The target is the HutD protein from Bacillota.

Target sequence: MNMTYEIELIKKHQLQTNRWSGGTTTQLAIYPKDAIYSNEGNFTWRLSSARVEVEESVFTPLPNIQRVLMIIEGELLLQHQGHHKSILKPFDQDRFSGSWTTKSVGF

Starting binder, a nanobody numbered sequentially along its chain: QVQLVESGGGLVQSGDSLRLSCTASGRTSSIYPMGWYRQAPGKRRELVADITRGGSARYADSVKGRFTISRDNTKDTVYLQMNSLKPEDTAVYYCNANENRPDGIYWGKGTQVTVSS

Folding the sequences together gives this model.
Amino acid sequence: MNMTYEIELIKKHQLQTNRWSGGTTTQLAIYPKDAIYSNEGNFTWRLSSARVEVEESVFTPLPNIQRVLMIIEGELLLQHQGHHKSILKPFDQDRFSGSWTTKSVGF
Amino acid sequence: QVQLVESGGGLVQSGDSLRLSCTASGRTSSIYPMGWYRQAPGKRRELVADITRGGSARYADSVKGRFTISRDNTKDTVYLQMNSLKPEDTAVYYCNANENRPDGIYWGKGTQVTVSS
């Protein structure tokens, strides 16, 4: 027996955009659909998009979360302390642990 | 590392005023905006108002002209003055704070505001 699935339609006007000092972050989707994102959040997965308006930023640690970051516009250096660095051009991706200390530097 | 504690909710009649407050403690120097979201039963949590450390405020269209957000940076406290309350304002109001970096998001436990006709 296959698992039951649901389809969730999220329109642009329903998106929640949070402000931070170097830009904005818009949540596009979160699962379960009633989950509320926080640093301590109980969610299975989350899709977000950020507009970064500063040269450097340090990511908030998200223990026990695996992350995949794709850059859409511009170029980005990701620095994962004690692990690896990635230079990302549009549509490049980097996989990393949310528990790592990660810094981004824009070009 | 940031704790948010709300107060000021309650039951009021349409047309009444109510003032919410929220105090942050812990590593508060990293907080950029603080503010309020609300959630009515069966609805998604939505922005009501927030305000940056520098005093830049934004409001949901449904509350503009009726609600005023203010902030005392020396007390790490944000206030929401809610005037001309309507039954549609009935919700749990959650204090929110975002850090000066992406995805650093904190919530309070919420305070109920109920506006009867």
């Amino acid at each position: 027996m296959n698992m039951t699935y649901e389809i969730e339609l999220i329109k642009k006007h329903q998106l929640q955009t949070n402000r931070w000092s170097g830009g904005t972050t818009t949540q596009l989707a979160i699962y379960p659909k009633d989950a509320i994102y926080s640093n301590e959040g109980n969610f299975t997965w989350r899709l977000s998009s950020a507009r970064v308006e500063v040269e450097e930023s340090v990511f908030t640690p998200l223990p026990n979360i695996q992350r995949v970051l794709m850059i859409i516009e511009g170029e980005l250096l990701l620095q994962h302390q004690g692990h690896h660095k990635s230079i990302l051009k549009p549509f490049d991706q980097d996989r990393f642990s949310g528990s790592w200390t990660t810094k981004s530097v824009g070009f | 590392q940031v704790q948010l504690v709300e107060s000021g909710g309650g039951l009021v009649q349409s047309g009444d005023s109510l003032r919410l407050s929220c105090t942050a403690s812990g590593r508060t120097s990293s907080i950029y905006p603080m503010g309020w979201y609300r959630q009515a039963p069966g609805k998604r949590r939505e922005l009501v108002a927030d305000i940056t450390r520098g005093g830049s405020a934004r409001y949901a269209d449904s509350v503009k002209g009726r609600f005023t957000i203010s902030r005392d940076n020396t007390k790490d406290t944000v206030y929401l003055q809610m005037n001309s309350l309507k039954p549609e304002d009935t919700a749990v109001y959650y204090c929110n704070a975002n850090e000066n970096r992406p995805d650093g998001i904190y919530w309070g436990k919420g305070t109920q505001v109920t506006v009867s006709s």

Every structure here is computed, and every effect on binding comes from a calculation on that structure rather than from an experiment.

Round 1. What does Tyr32→Asn + Asn98→Asp do to the starting nanobody?

Result: The modelled interface deteriorates sharply, and the starting design remains the parent, the design on which the next edits are made. In the parent, Tyr32 of CDR1 rests against target Trp20 and Ser21, while Asn98 of CDR3 hydrogen-bonds to the backbone of target Arg19. The variant cannot be placed reliably, so its contacts are unknown. Losing an aromatic ring or adding a charge at the interface could each be costly.

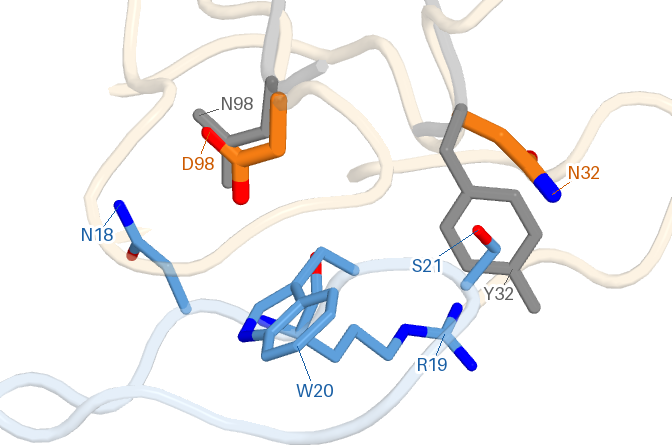
Tyr32→Asn + Asn98→Asp near target Asn18, Arg19, Trp20 and Ser21, with old side chains in gray, new ones in orange and target residues in blue. Here and below, any dashes link polar atoms that lie close in one sampled model; the discussion ignores those that don't recur across predictions.

Round 2. How does Ser29→Phe, in CDR1, fare?

Result: Predicted affinity is about unchanged, and the edit is not kept. Neither serine nor phenylalanine makes lasting contact with the target, so the ring finds no partner. Other contacts reshuffle: binder Tyr32 leaves target Trp20 and Ser21, while binder Pro33 and Asn98 settle against Trp20.

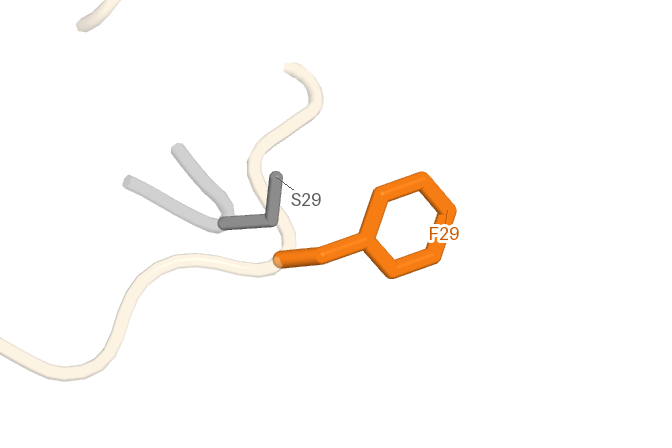
Ser29→Phe, with no target residue near enough to be drawn.

Round 3. What follows from Ser56→Trp + Asp103→Ser?

Result: The variant is predicted to bind much worse and is dropped. Ser56 of CDR2 had a backbone hydrogen bond to target Arg19. Asp103 of CDR3 lay against target Tyr37, hydrogen-bonded to it through the backbone, and formed salt bridges with target Arg46 and Arg67. No dependable pose emerges for the variant. Serine cannot balance those arginines' charge and tryptophan may crowd Arg19, but the two effects cannot be separated.

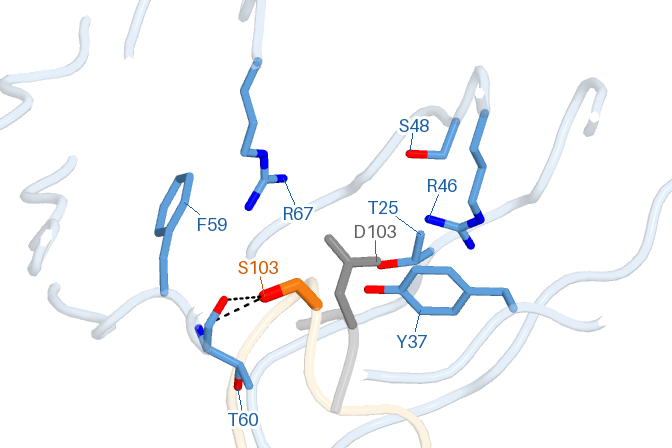
Asp103→Ser among target residues including Tyr37, Arg46 and Arg67.

Round 4. Does Pro102→Ile, in CDR3, make a difference?

Result: The edit is predicted to be harmless but no real gain, so the parent stands. Proline lies against target Trp20 and makes a backbone hydrogen bond to target Thr60. Isoleucine keeps both, reaches target Ser57 and Phe59, and adds backbone pairing with target Val58 and Thr60. Binder Arg101, however, loses its hydrogen bond to Thr60. The site appears to accept another moderately sized nonpolar residue, although extra contacts need not raise predicted affinity.

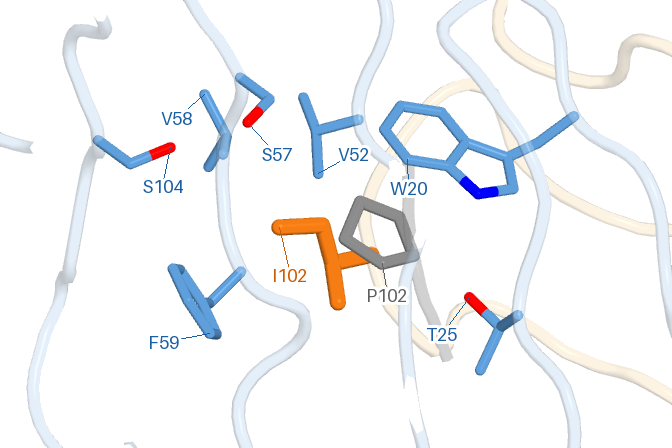
Pro102→Ile beside target residues including Trp20, Ser57, Val58 and Phe59.

Round 5. What about Ala57→Ile + Asn100→Lys?

Result: Predicted affinity rises, and this variant becomes the parent. Position 57 in CDR2 only grazes target Arg19, before and after. In CDR3, Lys100 retains asparagine's backbone hydrogen bond to target Ser21, adds a backbone-to-backbone bond and lies against that serine. Binder Tyr32 and Ser56 also gain contacts with Arg19, while binder Arg101 loses its bond to target Thr60. A closer fit along this stretch of the target may explain the gain, though neither edit is tested alone.

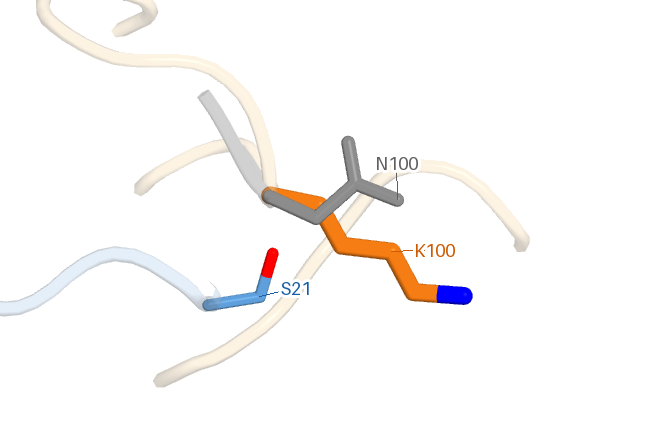
Asn100→Lys next to target Ser21.

Round 6. How does CDR3 respond to Pro102→Trp + Gly104→His?

Result: The modelled interaction gets far weaker, and both edits are discarded. Tryptophan keeps proline's contacts with target Trp20 and Phe59 and extends to target Ala50, Val52 and Leu69. Histidine keeps glycine's backbone bond to target Thr60 and adds packing and hydrogen bonds with Thr60 and target Asn39. Yet binder Lys100 loses its packing and backbone pairing with target Ser21, and binder Tyr32 leaves target Arg19. The new contacts do not explain the drop, but the added bulk may shift the loop at the expense of its neighbours.

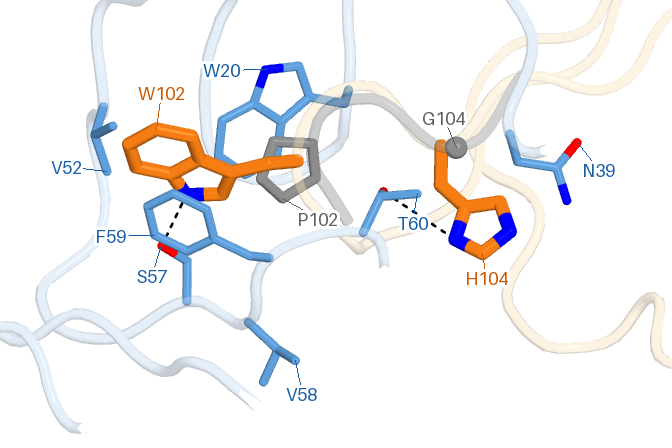
Pro102→Trp + Gly104→His with target residues including Trp20, Asn39, Val52, Phe59 and Thr60.

Round 7. What is the effect of Tyr32→Phe + Asp103→Ser?

Result: The pair is predicted to be harmful and is not kept. Phenylalanine, lacking tyrosine's hydroxyl, still touches target Trp20 and Ser21 but no longer Arg19. Serine preserves the backbone bond to target Tyr37 but gives up the packing there and the salt bridges to target Arg46 and Arg67. The missing negative charge is a plausible cause, although the edit in CDR1 may contribute.

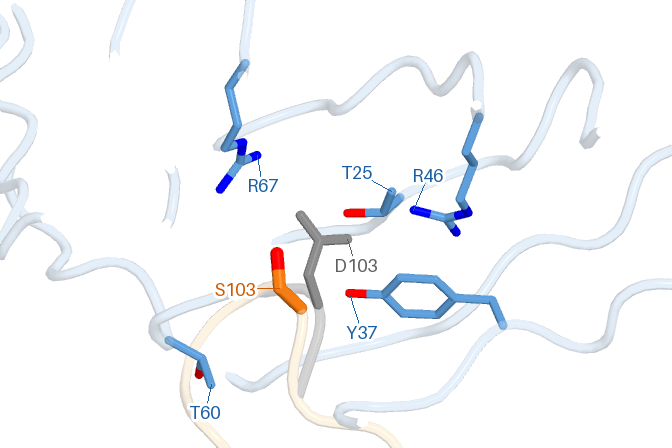
Asp103→Ser facing target Thr25, Tyr37, Arg46, Thr60 and Arg67.

Round 8. Where does Gly54→Asp + Ile105→Thr lead?

Result: The modelled interface improves, making this the new parent. Position 54 in CDR2 has no persistent target contact with either residue. In CDR3, Thr105 keeps isoleucine's packing on target Tyr37 and its backbone pairing with target Asn39, and gains a further backbone hydrogen bond to Asn39. Binder Pro102 also gains backbone pairing with target Thr60, while binder Asp103 stops packing on Tyr37. A smaller branched side chain may let the backbone sit better against this polar loop, but Asp54 could also act indirectly.

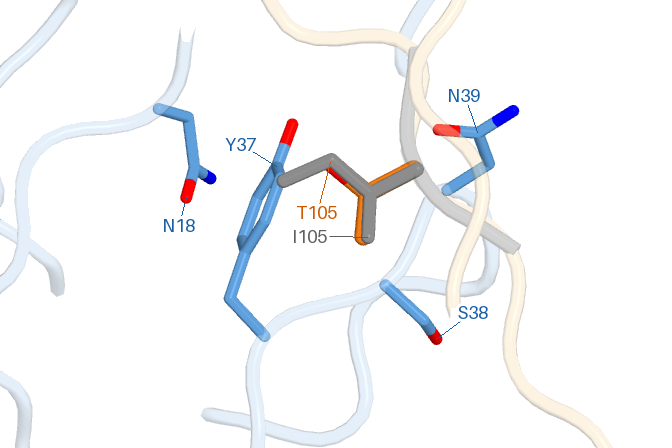
Ile105→Thr alongside target Asn18, Tyr37, Ser38 and Asn39.

Round 9. What happens with Arg58→Gly + Asp103→Val?

Result: Predicted affinity falls steeply, so the parent stays. Arg58 of CDR2 had hydrogen-bonded to the backbone of target Thr17 and rested on target Arg19, despite their like charges. Glycine has no side chain for either role, and valine offers no charge to target Arg46 and Arg67. With no trustworthy pose for the variant, any benefit from relieving the repulsion at Arg19 cannot be seen.

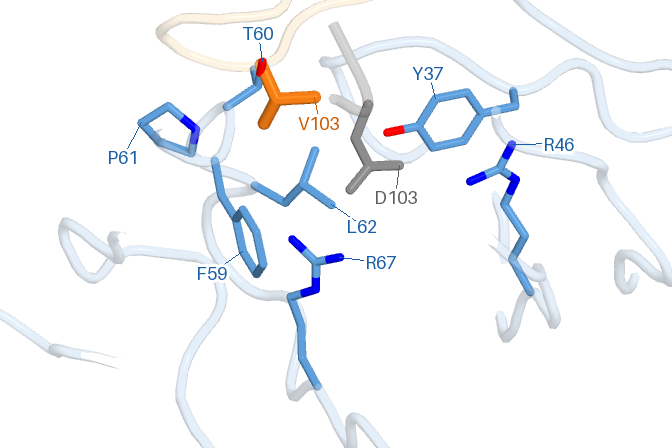
Asp103→Val, with the variant laid onto the parent's pose, near target residues including Tyr37, Arg46, Thr60 and Arg67.

Round 10. What does Pro33→Ala, in CDR1, bring?

Result: This single edit is predicted to be helpful and is carried forward. Proline pressed against target Arg19, whereas alanine merely brushes it. Binder Thr52 now meets Arg19, and binder Asp103 regains its packing on target Tyr37, although binder Glu99 and Pro102 each lose a bond to target Thr60. The gain belongs to this edit, but its mechanism is uncertain. Removing proline's rigid ring may give the arginine and the surrounding loops room to settle.

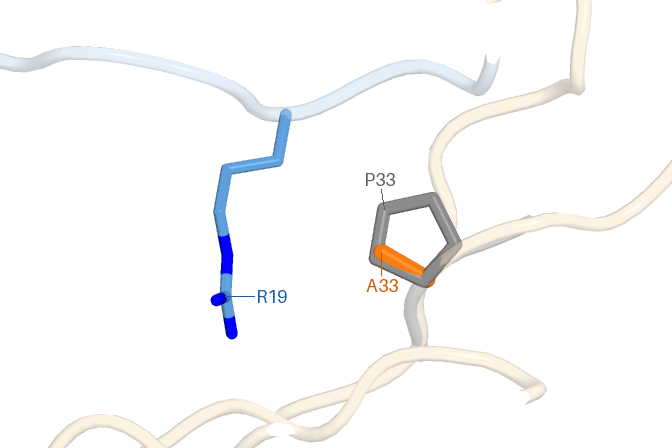
Pro33→Ala beside target Arg19.

Round 11. How does Asp50→Glu + Asn98→Ser compare with the parent?

Result: It is predicted to bind worse and is set aside. Glu50 in CDR2 keeps the salt bridge to target Arg19, and Ser98 replaces asparagine's packing on target Asn18 with a hydrogen bond. Meanwhile, binder Thr52 loses contact with Arg19, and binder Asp103 no longer packs on target Tyr37. The longer acid may hold Arg19 in a less favorable position, but the serine could be responsible too.

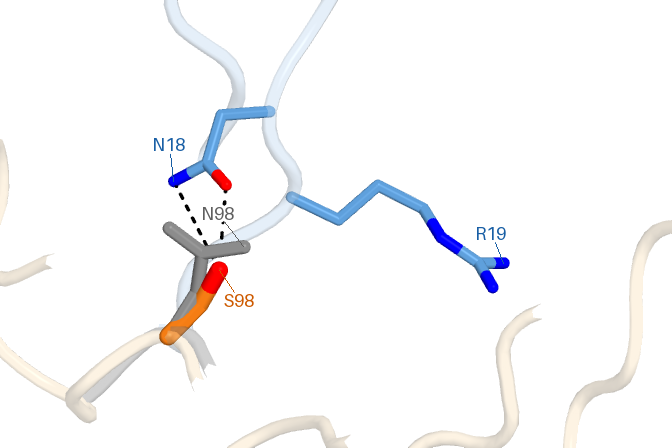
Asn98→Ser near target Asn18 and Arg19.

Round 12. What comes of Lys100→Asn + Arg101→Gln?

Result: The modelled interaction gets weaker, and the parent is retained. Asn100, the starting residue, still touches target Ser21 and keeps a backbone hydrogen bond, but loses the backbone-to-backbone pairing. Arg101 lay against target Val58, which the shorter glutamine only skims. Binder Tyr106 also stops packing on target Asn39. Together with round 5, this suggests that lysine suits position 100, though both comparisons include a second edit.

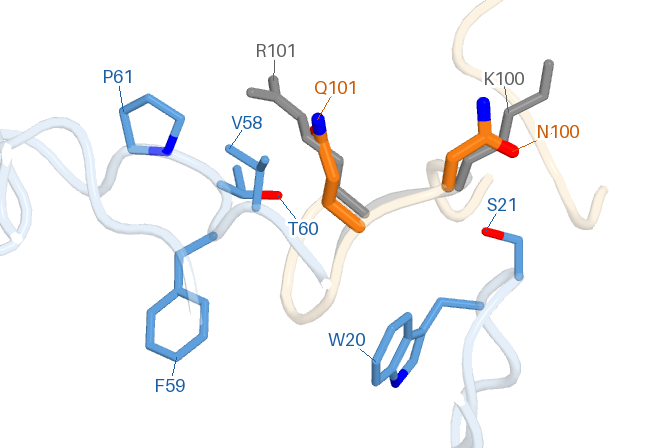
Lys100→Asn + Arg101→Gln with target residues including Trp20, Ser21, Val58 and Thr60.

Round 13. Does Thr52→Asp + Thr105→Val alter the picture?

Result: Predicted affinity holds about level, and neither edit is adopted. Asp52 in CDR2 keeps threonine's packing on target Arg19 and adds a salt bridge, perhaps of little value because binder Asp50 already pairs with that charge. Val105 reproduces threonine's contacts with target Tyr37, Ser38 and Asn39. Since valine has threonine's shape without its hydroxyl, size and backbone placement seem to matter more here than polarity.

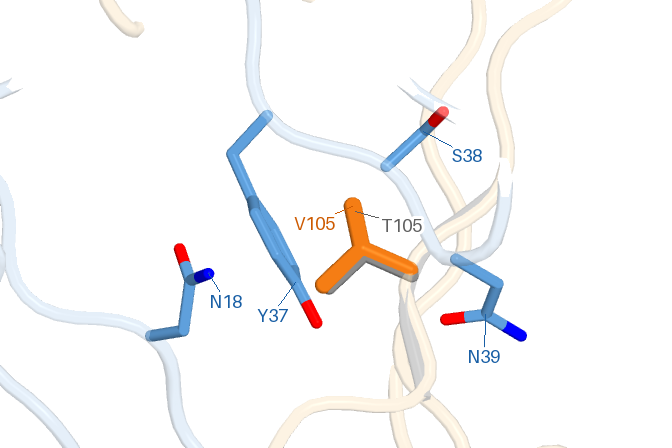
Thr105→Val alongside target Asn18, Tyr37, Ser38 and Asn39.

Round 14. What does Asp103→Val + Tyr106→Ser do to CDR3?

Result: The modelled interface deteriorates greatly, and the variant is dropped. Valine keeps the backbone bond to target Tyr37 and packs against target Thr60 and Leu62, but the salt bridges to target Arg46 and Arg67 disappear. Tyr106 both lay against target Asn39 and hydrogen-bonded to it, while serine hardly reaches it. Binder Glu99 picks up a bond to Asn39. The new contacts apparently cannot make up for the lost ones.

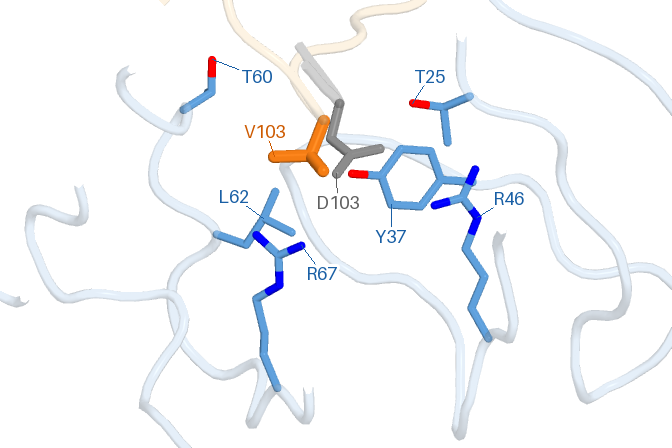
Asp103→Val among target residues including Tyr37, Arg46, Thr60, Leu62 and Arg67.

Round 15. How does Asn98→Glu + Tyr106→Met fare?

Result: The pair is predicted to be harmless, with no clear benefit, so the parent stays. Glu98 keeps the packing on target Asn18 and adds a hydrogen bond, while Met106 loses nearly all of tyrosine's contact with target Asn39. The effects may cancel, or both may be small. This hints that Asp103 was the larger loss in round 14, and that an acid at position 98 need not by itself explain round 1.

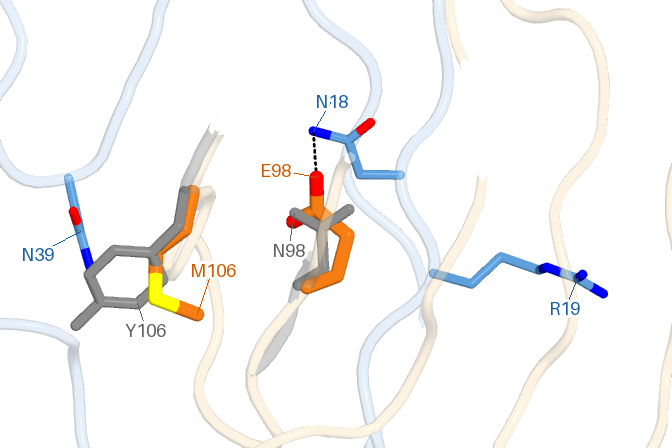
Asn98→Glu + Tyr106→Met near target Asn18, Arg19 and Asn39.

Round 16. What results from Tyr32→Thr + Asp103→Thr?

Result: The variant is predicted to bind far worse and is not kept. It removes the ring that lay across target Arg19, Trp20 and Ser21, along with the charge that paired with target Arg46 and Arg67. A small, neutral threonine is unlikely to fill either role. No reliable pose is found, so the share of each edit is unknown.

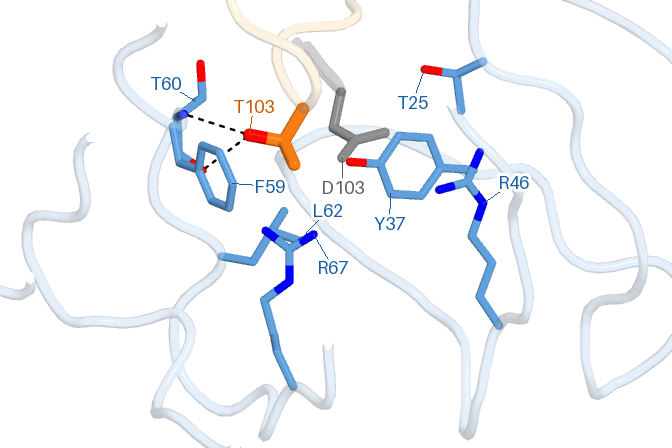
Asp103→Thr among target residues including Tyr37, Arg46, Thr60 and Arg67.

The best design overall comes from round 10 and carries Pro33→Ala + Gly54→Asp + Ala57→Ile + Asn100→Lys + Ile105→Thr. It is predicted to bind far better than the starting nanobody, and its interface is modelled with confidence.

Final sequence: QVQLVESGGGLVQSGDSLRLSCTASGRTSSIYAMGWYRQAPGKRRELVADITRDGSIRYADSVKGRFTISRDNTKDTVYLQMNSLKPEDTAVYYCNANEKRPDGTYWGKGTQVTVSS

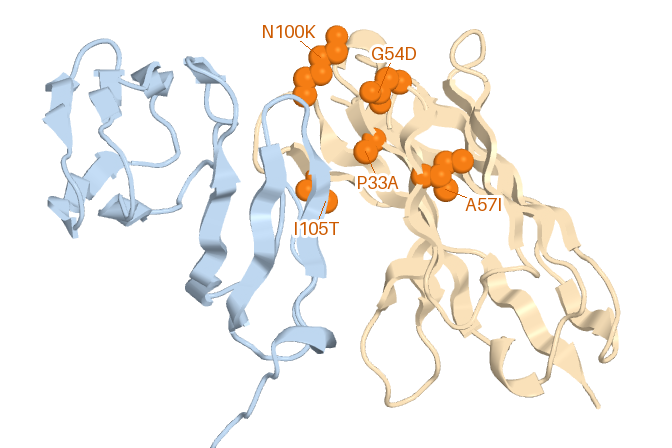
The whole final complex, with the target in pale blue, the binder in pale orange and the side chains that differ from the start as orange spheres.

What does this target want from a binder? The predictions most consistently favor aspartate at binder position 103, facing target Arg46 and Arg67. Every neutral replacement accompanies a fall in predicted affinity, though always alongside another edit. The same holds, with the same caveat, for replacing binder Tyr32, whose ring covers target Arg19, Trp20 and Ser21.

Around target Arg19, the models favor a small alanine at binder position 33, with Asp50 supplying the salt bridge and Thr52, Ser56 and Arg58 surrounding it. Along CDR3, they favor Lys100 against target Ser21, the long Arg101 against target Val58, and proline or isoleucine at 102 by target Trp20 and Phe59. Glycine at 104 and a small branched residue at 105 accompany backbone bonds to target Thr60 and Asn39. The binder's framework completes the modelled interface, with its Tyr37 bonding to target Asn18, Arg44 pairing with target Glu8, and Arg45 and Trp107 resting on target Ile36.

The predictions argue against neutralizing binder position 103, shrinking the ring at 32, or enlarging 102 and 104 together. They favor a close backbone fit and retained charge pairs over simply adding contacts.